# A minibinder for a bacterial zinc ribbon domain-containing protein

The target is a zinc ribbon domain-containing protein from bacteria.

Target sequence: MKCPVCGAEIDPPLPIGRREHCEKCGADLHACRCCTFHDTSAYNECREPQADRVVDKEAANFCDYFEPSGIAGTGSGLSDKDKAKSALDDLFKK

Starting binder: GPMAELLRAAEREERRYRRLARERGVRELMAEPLRRAAAFRAILRQLVRSGAAAPFTRREADELLSKMMTFMRENFEEAVRNQ

Backbone model:
């Protein structure tokens, strides 16, 4: 996977545990900053409304909704696919 | 693949509704739906050309086509009703 903080290629065990950190930069991987739902423009900086508020977005958390954002770059376009599908779907909403 | 098939189907439906809108005299009422159909086609073409279409399944492509076809049909029926 690619570290969402520093961009280095890393290979942490999956599923990513709360104690995993980037071997290159030391960033906590199980953190809002590294989650697919992270959105600085949204409430709680998170697109998942059922997730509990997290104060430190860069610290390891206990969020049940955590999804690592860096895995999509290993040959899967799942994050890009979701954006494209949403754009296509939005064209036909009233 | 399935998105390339969706692209071809979307192109056919866009042409069909442009012709129907002309024949029924509802081009102005159909202008916005047809602009959205053209945007749909443009995004699909970009996905297919760039290779970003590969993660889409046939089921997902069929769902997108169904939404496009339903949207166009409903707007066309409304346009004819309101002319």
């Amino acid at each position: 996977m690619k570290c969402p903080v520093c961009g280095a290629e890393i290979d942490p065990p999956l599923p990513i545990g709360r104690r995993e950190h980037c071997e290159k930069c030391g960033a906590d991987l199980h953190a809002c900053r590294c989650c697919t739902f992270h959105d600085t423009s949204a409430y709680n900086e998170c697109r998942e409304p059922q997730a509990d508020r997290v104060v430190d977005k860069e610290a390891a958390n206990f969020c049940d909704y955590f999804e690592p954002s860096g895995i999509a770059g290993t040959g899967s376009g799942l994050s890009d696919k979701d954006k494209a599908k949403s754009a296509l779907d939005d064209l036909f909403k009233k | 693949g399935p998105m390339a098939e969706l692209l071809r189907a979307a192109e056919r439906e866009e042409r069909r509704y442009r012709r129907l809108a002309r024949e029924r005299g509802v081009r102005e009422l159909m202008a916005e739906p047809l602009r959205r159909a053209a945007a749909f086609r443009a995004i699909l073409r970009q996905l297919v050309r760039s290779g970003a279409a590969a993660p889409f399944t046939r089921r997902e492509a069929d769902e997108l086509l169904s939404k496009m076809m339903t949207f166009m049909r409903e707007n066309f029926e409304e346009a004819v009703r309101n002319q």

All structures and outcomes here come from computational prediction, and none from measurement.

## 1. Binder positions 40 and 44

Once p.Phe40Leu + p.Leu44Phe is made, the predicted interaction with the target is undermined. In the binder's second helix, Phe40 lies against target Leu88, Leu91 and Phe92, while Leu44 also meets Leu88. The mutant has no reliable pose, which suggests that these hydrophobic side chains cannot simply trade places. The starting binder remains the working design.

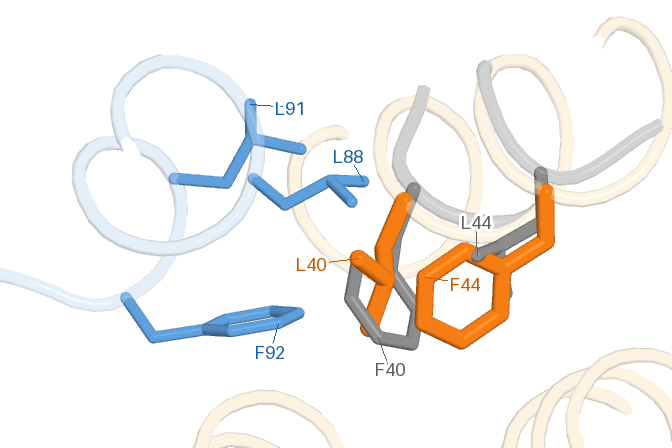
Substitutions p.Phe40Leu + p.Leu44Phe, with old side chains gray, new ones orange, and target Leu88, Leu91 and Phe92 blue. Throughout, dashed lines are the polar contacts of just the one model drawn; the text goes by what most predictions agree on, which may be fewer bonds.

## 2. Binder positions 44, 47, 56 and 67

The p.Leu44Glu + p.Leu47Lys + p.Phe56Val + p.Lys67Arg mutant's engagement with the target is predicted to fade. Binder Leu44 and Leu47 cover target Leu88 and Ala84, binder Phe56 rests on target Lys81 and Lys85, and binder Lys67 pairs with target Asp89. Burying new charges on a nonpolar surface is plausibly costly, though no substitution is tested alone.

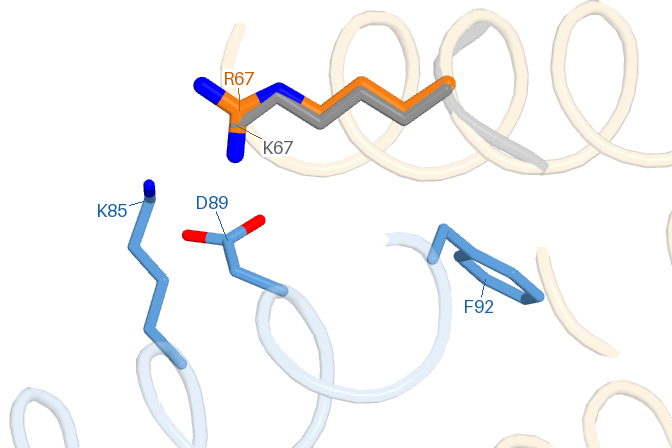
Substitution p.Lys67Arg on the earlier pose, near target Lys85, Asp89 and Phe92.

## 3. Binder positions 56 and 60

As for p.Phe56Glu + p.Glu60Gln, the binder ends up with worse predicted binding. The mutant gives up both the ring lying along target Lys81 and Lys85 and the salt bridge from binder Glu60 to Lys81. An acid at position 56 apparently does not compensate, perhaps because a lysine's long stem also wants nonpolar cover.

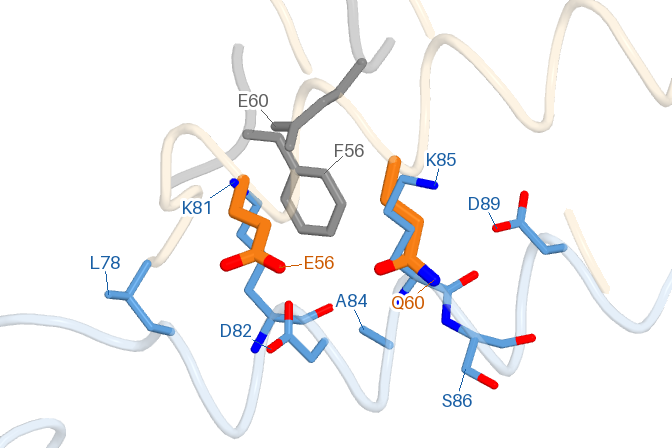
Substitutions p.Phe56Glu + p.Glu60Gln on the earlier pose, around target Lys81 and Lys85.

## 4. Binder positions 36, 63 and 67

The p.Arg36Ser + p.Glu63Val + p.Lys67Arg combination reduces computed affinity. Binder Arg36 hydrogen-bonds to the backbone of target Leu91 and Lys93, probably beyond a serine's reach. Binder Glu63 has no stable partner, and Arg67 keeps the charge that pairs with target Asp89. Shortening residue 36 is one possible cause.

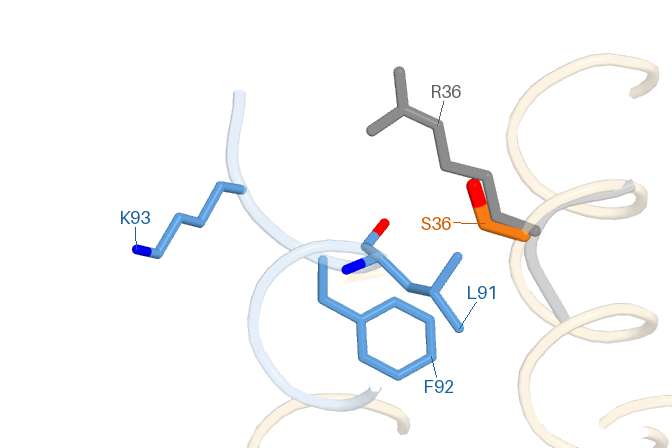
Substitution p.Arg36Ser on the earlier pose, beside target Leu91, Phe92 and Lys93.

## 5. Binder positions 40, 42 and 43

Consider p.Phe40Tyr + p.Ala42Met + p.Ile43Tyr, which greatly improves predicted binding. Binder Tyr40 keeps the old ring's contacts with target Leu88, Leu91 and Phe92. Binder Met42 reaches target Asp64 and Phe66, where alanine made no lasting contact. Binder Ile43 touched target Leu88, whereas tyrosine spans target Pro15, Gly17, Ala87 and Leu91.

The pose shifts, and binder Gln46 now meets target Pro15 and Ile16, hydrogen-bonding to the latter's backbone. Together, the larger side chains seem to join the target's loops and helix into one binding surface. This mutant becomes the working design.

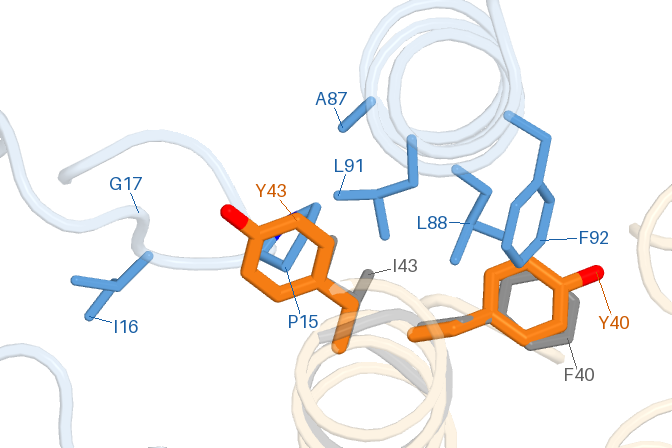
Substitutions p.Phe40Tyr + p.Ile43Tyr in the new pose, with target Pro15, Gly17, Leu88, Leu91 and Phe92.

## 6. Binder positions 46, 67 and 71

For p.Gln46Glu + p.Lys67Glu + p.Phe71Trp, the predicted consequence is far worse binding. Binder Gln46 sits among target Pro15, Ile16, Pro68 and Ile71, where a charge may be poorly accommodated. Reversing binder Lys67 turns a salt bridge with target Asp89 into likely repulsion, while tryptophan enlarges the ring facing target Phe92. Any of these could contribute.

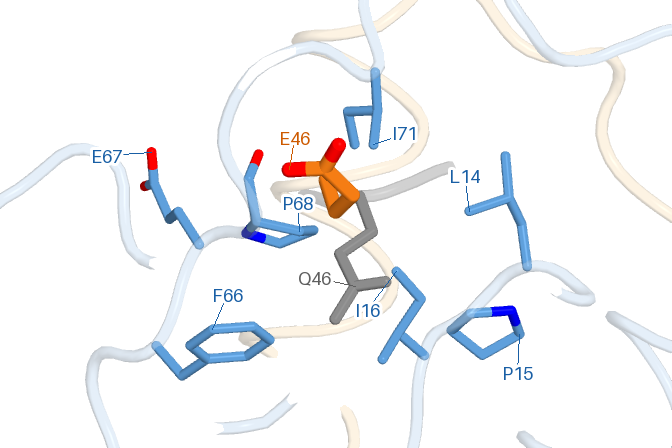
Substitution p.Gln46Glu on the earlier pose, among target Pro15, Ile16, Pro68 and Ile71.

## 7. Binder positions 40, 43 and 45

Once p.Tyr40Asp + p.Tyr43Leu + p.Arg45Leu is made, the modelled interaction is severely undermined. Aspartate brings a charge to target Leu88, Leu91 and Phe92, and leucine at 43 probably cannot stretch from target Pro15 to Leu91 as tyrosine does. The salt bridge between binder Arg45 and target Glu67 is also forfeited.

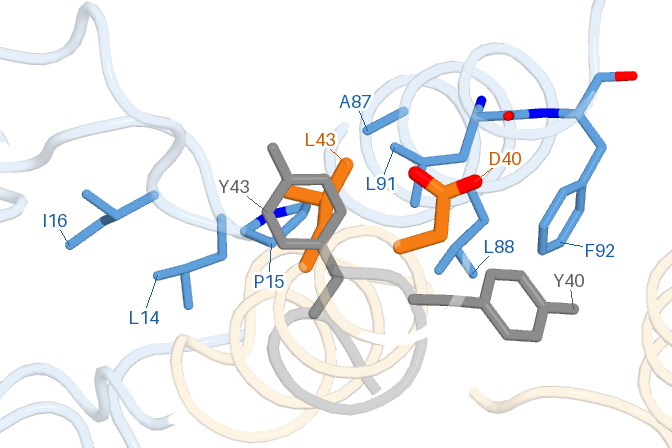
Substitutions p.Tyr40Asp + p.Tyr43Leu on the earlier pose, facing target Pro15, Leu88, Leu91 and Phe92.

## 8. Binder positions 36, 49 and 56

The p.Arg36Tyr + p.Arg49Ser + p.Phe56Trp mutant's engagement is expected to fade sharply. The binder loses Arg36's hydrogen bonds to the target backbone and Arg49's salt bridge with target Glu67. Tryptophan may also be too bulky where phenylalanine fits against target Lys81, Ala84 and Lys85. Without a dependable pose, these remain conjectures.

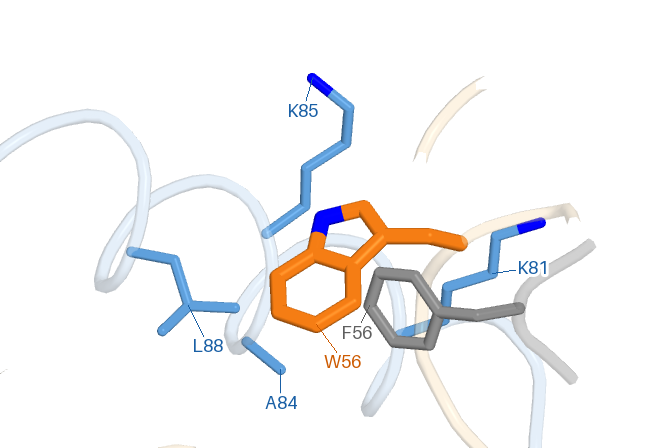
Substitution p.Phe56Trp on the earlier pose, against target Lys81, Ala84, Lys85 and Leu88.

## 9. Binder positions 36, 39, 41 and 45

As for p.Arg36Ala + p.Ala39Leu + p.Arg41Leu + p.Arg45His, predicted binding ends up much weaker. Alongside Arg36, the binder loses Arg41, which bonds to the backbone of target Asp64 and touches target Tyr65, and Arg45, the partner of target Glu67. Removing positive charge beside this acidic loop plausibly hurts, and leucine at 39 may crowd target Leu91.

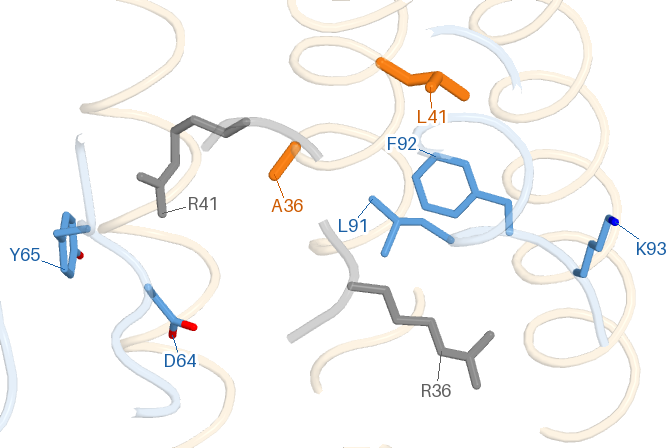
Substitutions p.Arg36Ala + p.Arg41Leu on the earlier pose, with target Asp64, Tyr65, Leu91 and Lys93.

## 10. Binder positions 55 and 65

The p.Pro55Ala + p.Leu65Arg pair enhances predicted affinity. In a binder loop, Ala55 retains proline's packing and backbone hydrogen bond with target Lys81. Binder residue 65 has no persistent target contact before or after, so the contacts do not explain the gain. Both substitutions join the working design.

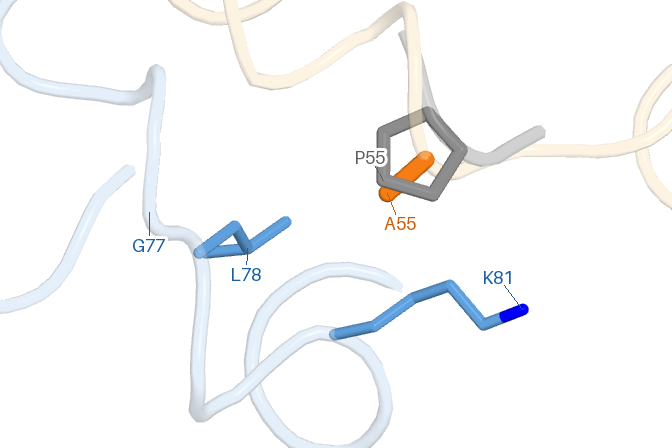
Substitution p.Pro55Ala beside target Gly77, Leu78 and Lys81.

## 11. Binder positions 36, 44 and 71

Consider p.Arg36Met + p.Leu44Glu + p.Phe71Ile, which greatly worsens computed binding. Methionine cannot reproduce arginine's bonds to the target backbone, and isoleucine removes the ring beside target Phe92. As in mutant 2, glutamate replaces a leucine lying on target Leu88, making buried charge a recurring but unproven suspect.

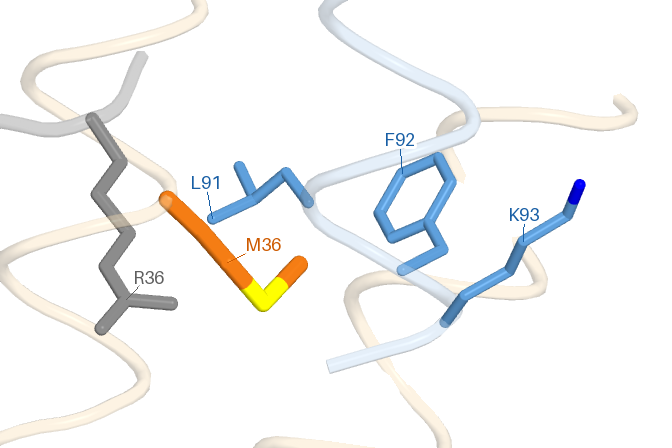
Substitution p.Arg36Met near target Leu91, Phe92 and Lys93.

## 12. Binder positions 18, 36, 39 and 55

With p.Arg18Met + p.Arg36Tyr + p.Ala39Gly + p.Ala55Ile, the consequence is a steep fall in predicted binding. Binder Arg18 has no regular target partner. Tyrosine at 36 may fit poorly where arginine reached the target backbone, while glycine removes the methyl touching target Leu91 and could loosen the binder's helix. Isoleucine adds bulk beside target Lys81.

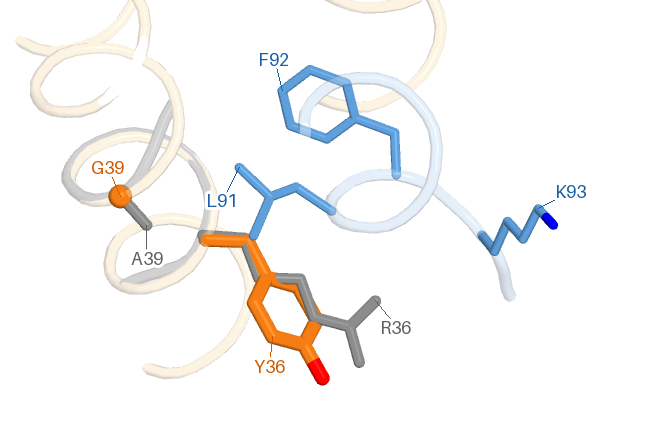
Substitutions p.Arg36Tyr + p.Ala39Gly on the earlier pose, by target Leu91, Phe92 and Lys93.

## 13. Binder positions 36, 59 and 71

Once p.Arg36Ile + p.Arg59Glu + p.Phe71Glu is made, the predicted interaction is strengthened. Binder Ile36 exchanges hydrogen bonds for nonpolar contact with target Leu91 and Phe92. Binder Glu71 still touches Phe92, and residue 59 stays off the interface. Elsewhere, binder Met72 replaces Met68 against that ring, and binder Arg45 and Glu60 settle onto target Glu67 and Lys81, while binder Phe56 leaves target Ala84.

Neither Arg36 nor Phe71 is therefore indispensable to the binder, despite the earlier losses on replacing them. All three substitutions are carried forward.

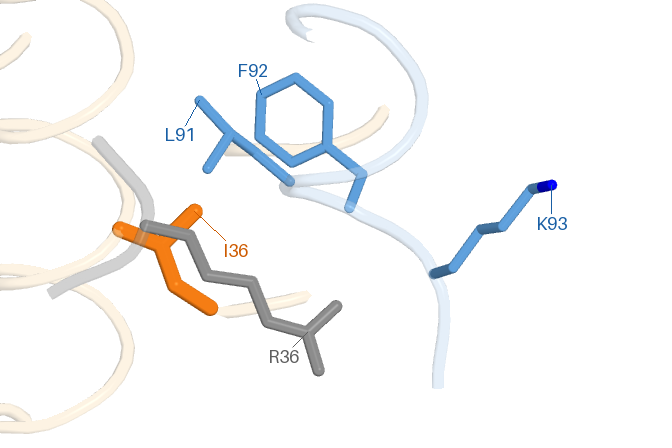
Substitution p.Arg36Ile with target Leu91, Phe92 and Lys93.

## 14. Binder positions 63 and 64

The p.Glu63Arg + p.Leu64Gln mutant's modelled engagement fades drastically. Leu64, in the binder's third helix, helps cover target Leu88, a task probably less suited to polar glutamine. Binder Glu63 holds no steady contact, although reversing its charge could also matter near the target's lysines.

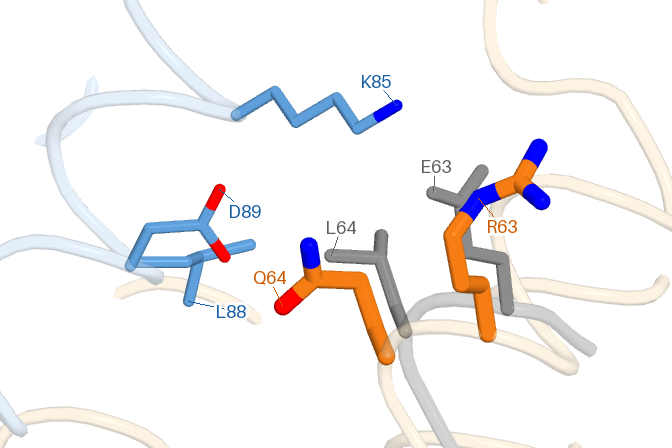
Substitutions p.Glu63Arg + p.Leu64Gln on the earlier pose, near target Lys85, Leu88 and Asp89.

## 15. Binder positions 31, 32, 74 and 76

As for p.Ala31Ser + p.Glu32Asp + p.Glu74Asp + p.Phe76Tyr, the binder ends up with better predicted binding. None of these positions consistently touches the target in either design. Binder Met42 gains target His30 while losing target Cys63 and Tyr65, and binder Ile36 leaves target Leu91. These shifts offer no clear explanation. All four substitutions enter the working design.

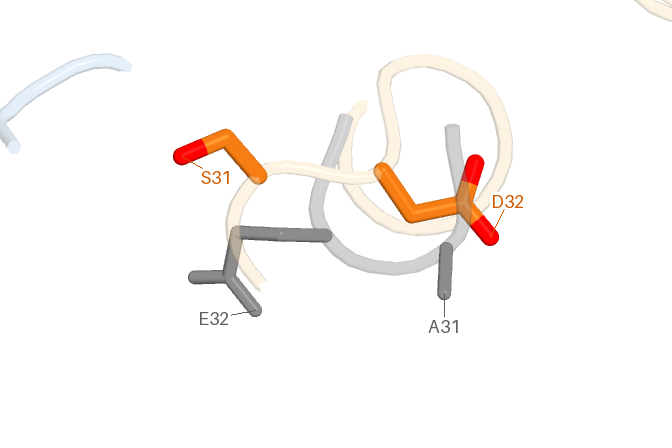
Substitutions p.Ala31Ser + p.Glu32Asp, with no target residue near enough to draw.

## 16. Binder positions 36, 50 and 75

The p.Ile36Trp + p.Ser50Thr + p.Asn75Asp combination greatly reduces predicted affinity. Binder Ser50 touches target Ile71 and forms backbone-to-backbone hydrogen bonds with target Gly73, Thr74 and Gly75, a close fit that threonine's extra methyl might disturb. Tryptophan may crowd target Phe92, and binder Asn75 only grazes target Phe92 and Lys94.

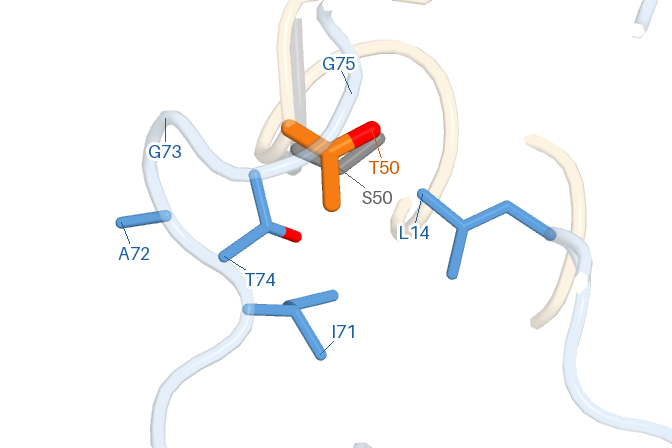
Substitution p.Ser50Thr on the earlier pose, beside target Ile71, Gly73, Thr74 and Gly75.

## What the predictions favor

The best design is mutant 15, which also carries the substitutions of mutants 5, 10 and 13. It has a confidently modelled interface and is predicted to bind far better than the starting binder.

Final binder: GPMAELLRAAEREERRYRRLARERGVRELMSDPLRIAAAYRMYLRQLVRSGAAAAFTREEADELRSKMMTEMRDNYEEAVRNQ

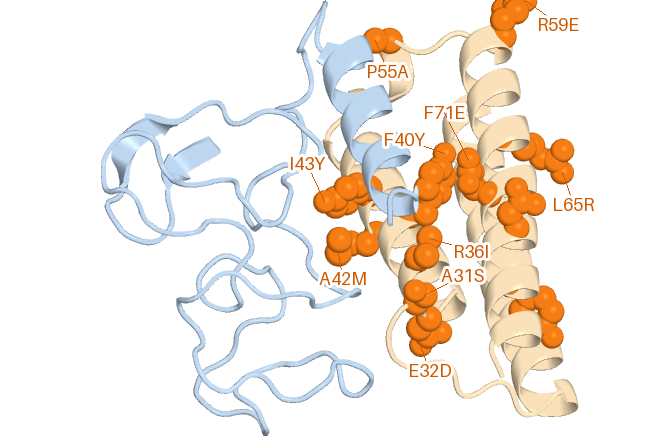
The final complex, with the target pale blue, the binder pale orange and side chains changed from the start as orange spheres.

The predictions favor a binder that covers the target's helical Leu88, Leu91 and Phe92 while also reaching its loops. On the binder, that means aromatic residues at 40 and 43, methionine at 42, leucines at 44, 47 and 64, alanine at 39, and isoleucine or arginine at 36. Binder Gln46 and Ser50 supply hydrogen bonds to the loop backbones, and binder Ala55 and Phe56 cover target Lys81.

Complementary charges surround this core: binder Arg35 pairs with target Asp52 and Asp64, binder Arg45 and Arg49 with target Glu67, binder Glu60 with target Lys81 and Lys85, and binder Lys67 with target Asp89.

The predictions disfavor charged or small polar side chains against target Leu88, large rings at binder position 36, and loss of the arginines facing the acidic loop. Because every mutant combines substitutions, each single-position preference remains an inference.